Target, serine/threonine kinase 19: MSRKRHRLVPETLGLKRPRERRDVEADPLRGESGSARAAVAELVRLFPRVLFEDALPPIVLRNQVYSLVPDRTVADRQLKALQEQGEIRIIQLGFDLDAQGIIFTEDYRTRVLKACEGRPYAGTVQKFLASVLPACGDLSFQQDQMTQTFGFRDPEITQLVNAGVLTVRDAGSWWLAVPGAGRFIKCFVKGRQAVLGMVRKAKYRELLLSELLGRRAPATVRLGLAYHVHDLIGAQLVDCVSTTSGTLLRLPET

Starting design, a 91-residue minibinder: MEEIRRLKDLFRVDVKSFAKFFNEVDIDLPILKDFLKEAEELLKEMEKAIKTGKGDIEALRQKARQAFQKFRKAFIEALYDDDDDDDDDDQ

Folding the sequences together gives this model.
């Protein structure tokens, strides 16, 4: 017999939910995509900038958004609208991992420009940021698209690859990338496994959220416990259950 | 042949950037050496096809795709298999 499918909205994660605007104290600009935008803005606060020496833009995981905007269809529609408006970039973070990054476009631009200061490819990176990013929200680019639509020559494409703005997807195609994101990817994978393991090892495979957050993070949880809890909830790798003692995290039943 | 030359030139840069990225991840990956050897052999194959005028662009493209895909799988497996329980006291 299949079990019920339910969603729990985690009120105790310490971030404001987008729908907590009570009686419509809504920002007038929220008519189209306010709940996902507000969620991304709040989730940026979890990103550990100091860990990466401010070299990376704040990266929000798409799964984290689902922890604050649980209707996945609504979240996806609103994220697509933000992407089409050019306010955010969605980045495939690595190698078909179940991880898409969401970055505010101006944060991406600022960090990429800083990363290429004084480099021979700085001019080509500036051209890419000025002409491609505003015109295209795609996660990847084909060779013909780069040359024919955007006017890049092959040496300029190699400069973008050398800069880490593009990374190979297949021969003749590239994903949009974040220079220096390799450290983030390692931290993400290791931390996700560690936090999920904390729940798996707990008695009855359940753990109070307050108890989890009160523990000293294992050394492998470099991004912070809250960062991964939002990811695990949004990825449906853990469930939230409201109890009289607080929010309980537990492994989903199969 | 011009398509094969373009493929070779871009593949070389892609491989170099790929290797740089994994050095930045700071994981000791013996498989990176195997990938680089496979990539060098493929670059030689592309160069031979250019010089002889005999080559199948789609076969070379597919070999390049397979090389990246094989390495990506091995990298992900190595990353997840790194069970680094560090020295946290006992918990």

The site ran from a patch around target Gln143, Asp154, Thr158 and Trp174, across the strand carrying Val168 and Asp170, to the Phe95–Leu97 loop and the helix bearing Gly182, Lys186 and Val189. The binder met it with its first helix (including positions 6 to 25) and its third (including 61 to 80). All structures and binding effects here are computed predictions that would need testing in the laboratory. Each variant was built on and compared with the best design so far, and its changes were kept only if it ranked higher.

## Variant 1: V13W/Y80E

Binder Val13 lay against target Thr158 and Val161, and Tyr80 against target Val189 and Gln193. The predicted effect of V13W/Y80E was strongly negative. Trp13 reached only Thr158, and Glu80 merely grazed Val189. Tryptophan may have been too bulky for its spot, and glutamate a poor substitute for a ring beside a valine, but either change could have dominated.

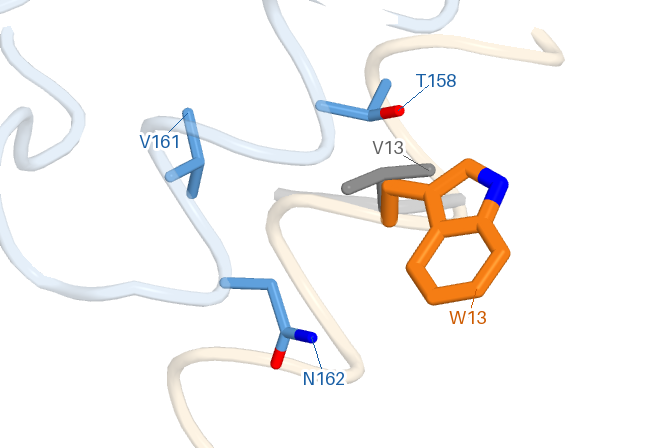
V13W near target Thr158, Val161 and Asn162, with the old side chain gray, the new one orange and target residues blue. The close-ups each come from a single predicted structure, whose polar contacts are dashed; some don't hold up in repeat predictions, and the text doesn't count them.

## Variant 2: E24Q/R61G

Both binder positions were peripheral: Glu24 brushed target Gly180 and Arg183, and Arg61 brushed Ala171. The variant ranked lower. Gln24 settled against Gly182, Gly61 stayed marginal, and binder Arg65 reached Ala171. However, binder Leu10 lost Trp174 and Ile76 lost Leu97. Glycine may have loosened the third helix, though the local contacts offered no clear explanation.

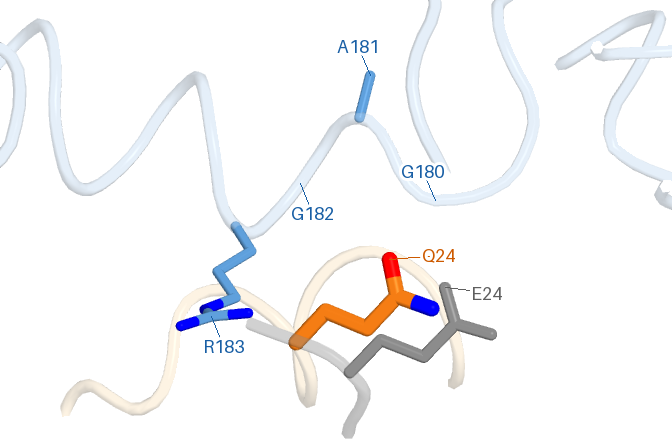
E24Q beside target Gly180, Ala181, Gly182 and Arg183.

## Variant 3: L10E/V13E/Y80F

Binder Leu10 rested on target Gln143 and Trp174, Val13 on Thr158 and Val161, and Tyr80 on Val189 and Gln193. Together these changes were expected to hurt badly, and the binder could no longer be placed reliably. Two charges on a greasy face of the first helix, near target Asp154, seemed a likelier cause than the loss of a hydroxyl at position 80.

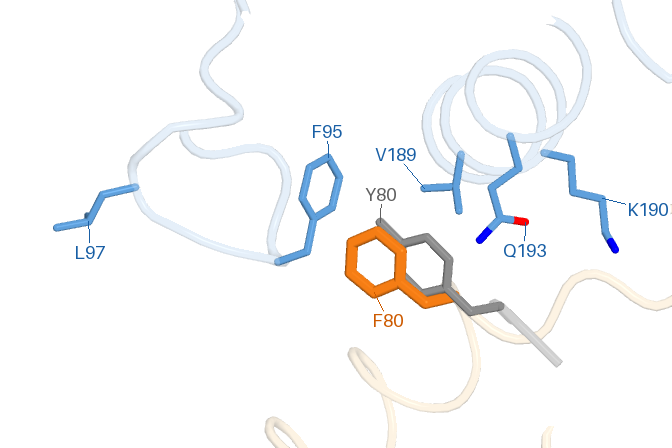
Y80F among target Phe95, Leu97, Val189, Lys190 and Gln193.

## Variant 4: R6T/R72F

Binder Arg6 formed a salt bridge with target Asp154, while Arg72 lay on Phe95 and hydrogen-bonded to the Arg169 backbone. This pair ranked far lower, with no trustworthy model of the complex. Threonine cannot make that salt bridge, and a phenylalanine side chain cannot donate that hydrogen bond. Either loss might have mattered.

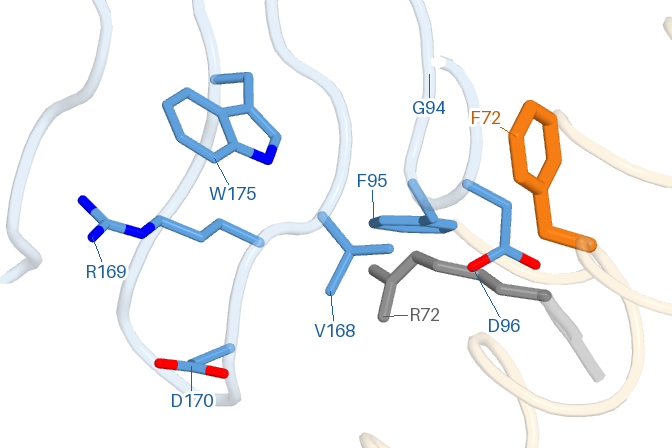
R72F near target Phe95, Val168, Arg169 and Asp170.

## Variant 5: V13P/V25I

In the first helix, Val13 touched target Thr158 and Val161, and Val25 touched Gly182 and Lys186. The ranking hardly moved. Pro13 kept only Thr158, and binder Ser17 lost its hydrogen bond to the Val161 backbone. Ile25 kept both neighbors and added a hydrogen bond from its backbone to Lys186, while binder Leu10 reached Asp154. Gains may have offset losses, even though proline usually strains a helix.

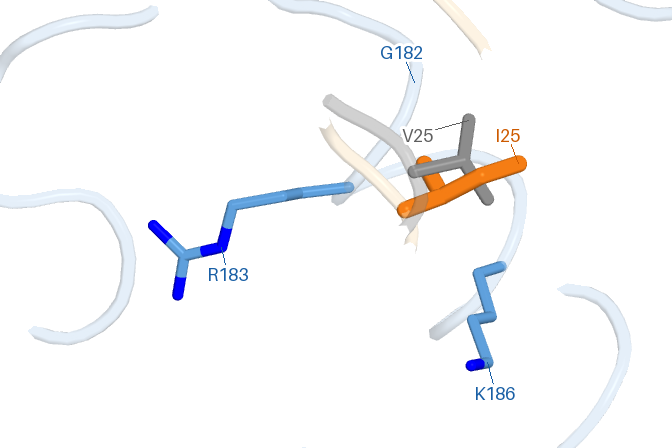
V25I beside target Gly182, Arg183 and Lys186.

## Variant 6: D14R/E24D

Binder Asp14 sat against target Val168 and hydrogen-bonded to Trp174, whereas Glu24 only skimmed Gly180 and Arg183. The predicted effect was severely negative, and the binding position became uncertain. D14R was the more plausible cause, since it replaced a short hydrogen-bond acceptor with a long, positively charged donor, but it was not tested alone.

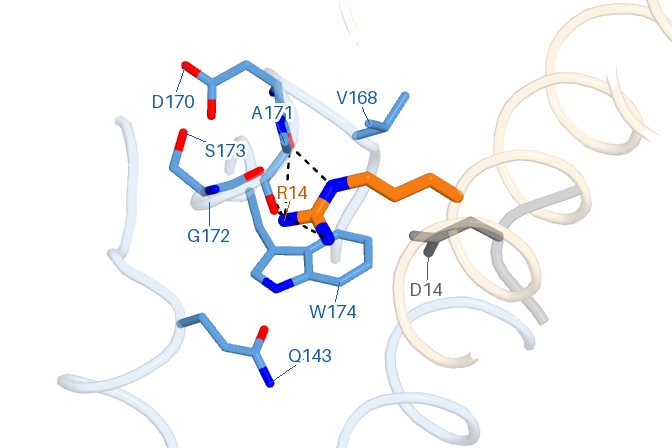
D14R near target Gln143, Val168, Asp170 and Trp174.

## Variant 7: L10F/R72Q

Binder Leu10 contacted target Gln143 and Trp174, and Arg72 contacted Phe95 and the Arg169 backbone. L10F/R72Q ranked far higher and became the best design so far.

Phe10 kept leucine's partners and extended to Asp154, Ile157 and Thr158, suggesting that the ring filled a hollow that leucine had left partly empty. Gln72 stayed on Phe95 without the hydrogen bond. Elsewhere, binder Glu24 gained Gly180 and Arg65 gained Ala171, while Ser17 lost Val161, Phe18 lost Val168 and Phe22 lost Phe95. The broader packing at position 10 was the most visible explanation, though glutamine's share remained unknown.

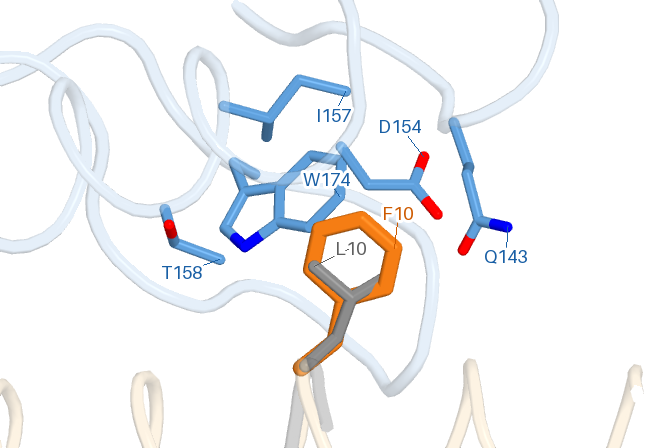
L10F among target Gln143, Asp154, Ile157, Thr158 and Trp174.

## Variant 8: F75S/I76V

These neighbors in the third helix faced the same target loop, Phe75 touching Phe95 and Ile76 touching Leu97. Shrinking both was expected neither to help nor to hurt. Ser75 had no lasting contact, while Val76 touched Asp96 as well as Leu97. The ring at 75 may have been dispensable because other binder residues also covered Phe95.

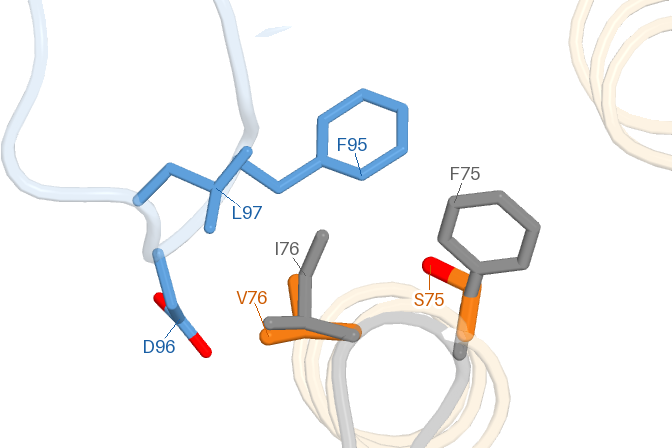
F75S/I76V beside target Phe95, Asp96 and Leu97.

## Variant 9: V25S/F68I/F75Y

Binder Val25 lay against target Gly182 and Lys186, its backbone now hydrogen-bonded to the latter. Phe68 rested on Val168, and Phe75 on Phe95. The predicted effect was positive, and all three changes joined L10F/R72Q in the best design so far.

Ser25 hydrogen-bonded to the Gly182 backbone and retained the bond to Lys186. Ile68 touched Asp170 and Ala171 in addition to Val168, and Tyr75 remained on Phe95. Binder Ser17 and Lys20 gained hydrogen bonds to Thr167 and the Asn162 backbone, respectively, and Phe18 regained Val168, although Arg65 left Ala171. A small hydroxyl probably suited the exposed backbone at glycine, and isoleucine may have seated better along the strand, but no single change could be credited.

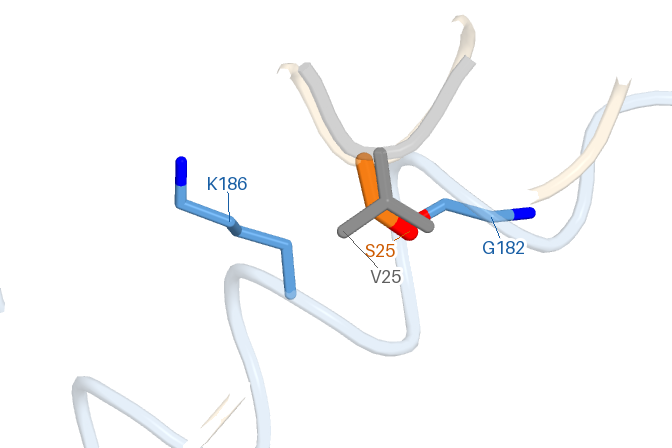
V25S next to target Gly182 and Lys186.

## Variant 10: F18M/I76N

Binder Phe18 spanned target Phe95 and Val168, and Ile76 leaned on Leu97. The variant ranked about level with the best design so far. Met18 kept both partners, suggesting that a flexible hydrophobic chain could stand in for the ring. Asn76 traded the Leu97 contact for a hydrogen bond to the Phe95 backbone, apparently an even exchange.

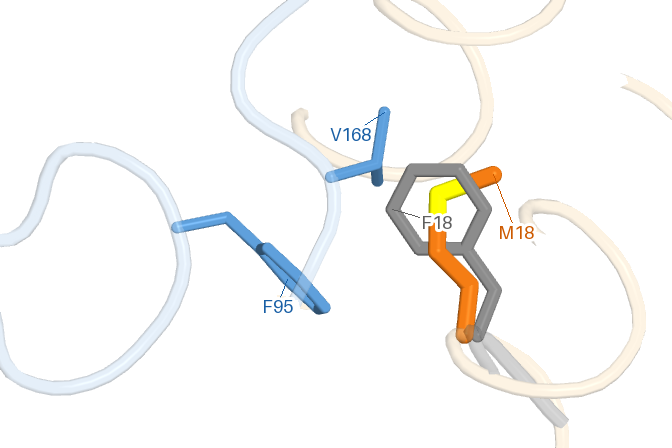
F18M near target Phe95 and Val168.

## Variant 11: D82L/D90N

In the binder's acidic tail, Asp82 formed a salt bridge with target Lys186 and touched Lys190, while Asp90 had no stable partner. The predicted effect was roughly neutral. Leu82 lay against both lysines, and Asn90 remained free. Binder Asp26 picked up a salt bridge with Lys186, perhaps compensating, while Phe21 lost Gly182 and Ser25 lost its backbone bond to Lys186.

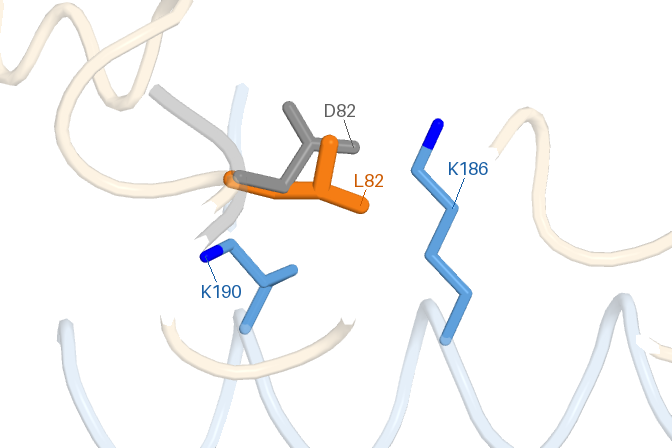
D82L beside target Lys186 and Lys190.

## Variant 12: R65S/Q69R/I76N

Binder Arg65 pressed against target Asp170 in a salt bridge, Gln69 had no regular contact, and Ile76 touched Leu97. These changes left the ranking essentially unchanged. Ser65 hydrogen-bonded to Asp170, and Arg69 took over the salt bridge from one helical turn away. Asn76 lay on Phe95 and bonded to its backbone. Binder Ser17 and Phe21 both lost Thr167, so contacts seemed to have been redistributed without net gain.

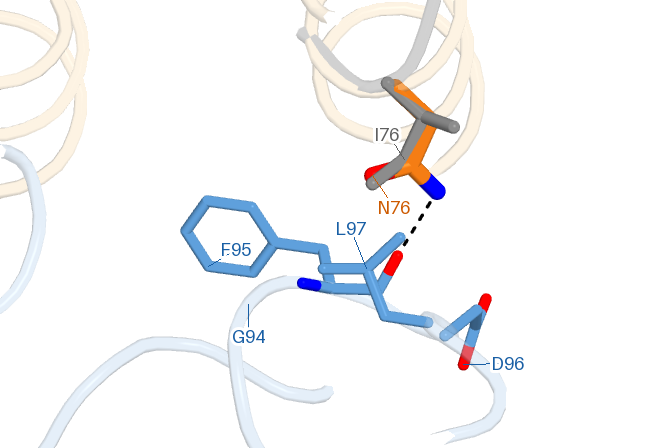
I76N beside target Gly94, Phe95, Asp96 and Leu97.

## Variant 13: F18M/R65S

This variant altered binder Phe18, on target Phe95 and Val168, and Arg65, paired with Asp170. No appreciable effect was predicted. Met18 preserved the packing and Ser65 hydrogen-bonded to Asp170. Binder Phe21 gained Ala181, while Ser17 and Lys20 lost their hydrogen bonds. With no Arg69 to replace it, the salt bridge to Asp170 appeared optional, at least when a hydrogen bond remained.

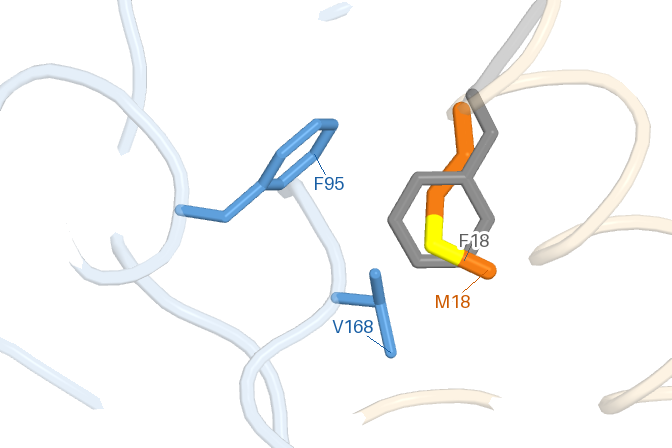
F18M alongside target Phe95 and Val168.

## Variant 14: K51R/R65S/I76N

Lys51, in the binder's second helix, made no consistent target contact, whereas Arg65 engaged target Asp170 and Ile76 engaged Leu97. The variant ranked much like the best design so far. Arg51 stayed out of the interface, Ser65 bonded to Asp170, and Asn76 rested on Phe95 and bonded to its backbone. Binder Ser17 and Phe21 lost Thr167, and Leu79 lost its backbone bond to Lys190, which suggested that these contacts were not essential.

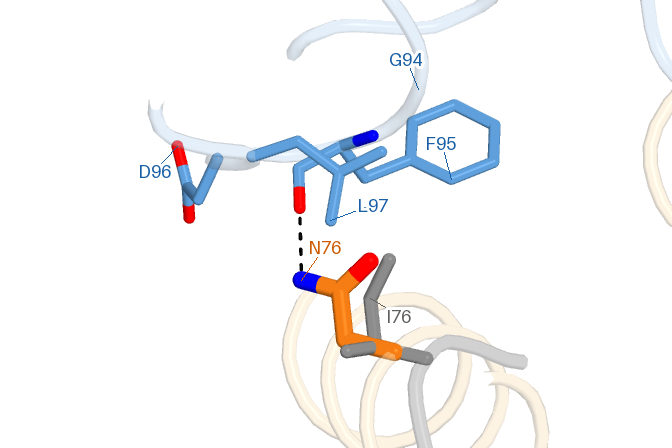
I76N near the target loop from Gly94 to Leu97.

## Variant 15: F18M/K20R/I76N

Binder Phe18 touched target Phe95 and Val168, Lys20 hydrogen-bonded to the Asn162 backbone, and Ile76 touched Leu97. The combination was expected to make little difference. Met18 kept its partners, Arg20 bonded to the backbones of both Val161 and Asn162, and Asn76 bonded to the Phe95 backbone while retaining Leu97. The added hydrogen bonds brought no clear gain, possibly because they only replaced bonds to water.

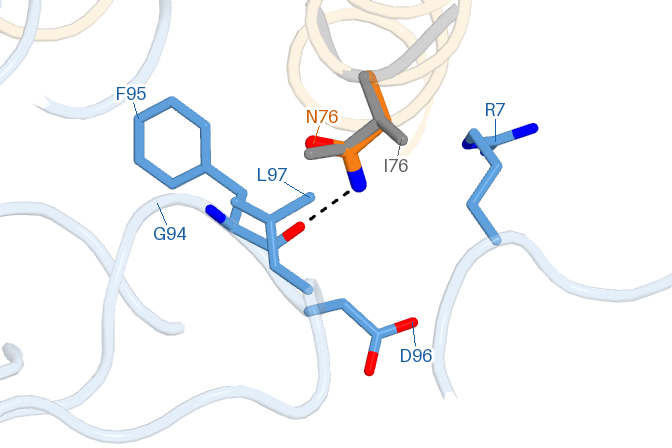
I76N with target Gly94, Phe95, Asp96 and Leu97.

## Variant 16: F10V/L79Q/D82W

Binder Phe10 occupied the hollow between target Gln143, Asp154, Ile157, Thr158 and Trp174. Leu79 lay on Ile185, Lys186 and Val189, with its backbone bonded to Lys190, and Asp82 engaged Lys186 and Lys190. The changes were expected to hurt greatly, and no dependable bound arrangement emerged. Valine probably underfilled the hollow, while glutamine put a polar group on a hydrophobic patch. Losing the charge at 82 had been tolerated with leucine, but tryptophan's bulk could also have contributed.

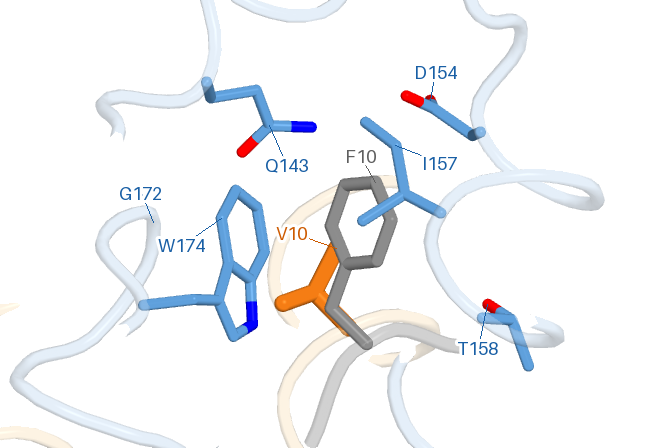
F10V among target Gln143, Asp154, Ile157, Thr158 and Trp174.

## The final design and what the target favors

The best design overall was variant 9, carrying L10F/V25S/F68I/R72Q/F75Y. It ranked far higher than the starting design, and its interface was predicted with confidence.

Final sequence: MEEIRRLKDFFRVDVKSFAKFFNESDIDLPILKDFLKEAEELLKEMEKAIKTGKGDIEALRQKARQAIQKFQKAYIEALYDDDDDDDDDDQ

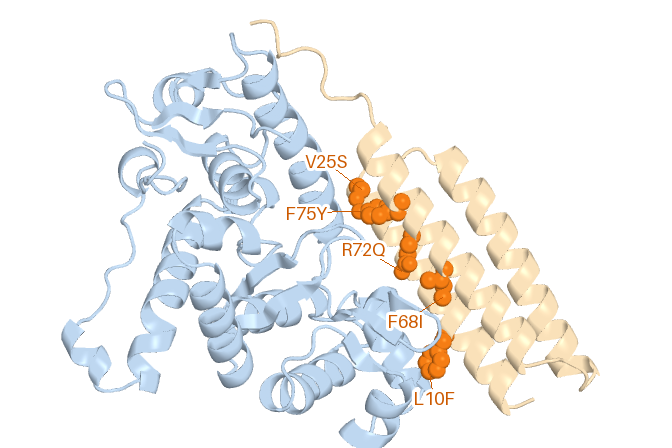
The final complex, with the target pale blue, the binder pale orange and side chains that differ from the start shown as orange spheres.

Because changes came in groups, preferences at single positions remain inferences. The predictions favored a large hydrophobic side chain, best seen with phenylalanine, at binder position 10 beside target Ile157 and Trp174. Around it they favored keeping Arg6 for Asp154, a compact uncharged residue at 13, and Asp14 for Trp174.

In the middle, the favored design covered target Phe95 and Val168 with binder Phe18, Phe21, Ile68, Tyr75 and Gln72, which in the final model also hydrogen-bonded to the Val168 and Arg169 backbones. At the far end, it placed Ser25 by the Gly182 backbone and Leu79 and Tyr80 against Val189. There was latitude for Met18, Arg20, Ser65, Ser75, Val76 or Asn76, and Leu82, though no variant containing them was predicted to bind better.

The predictions argued against charge or a small side chain at 10, bulk or charge at 13, arginine at 14, and polar replacements at 79 and 80. They also warranted caution with Thr6, Phe72, Trp82 and a glycine at 61, each seen only in a variant that ranked lower.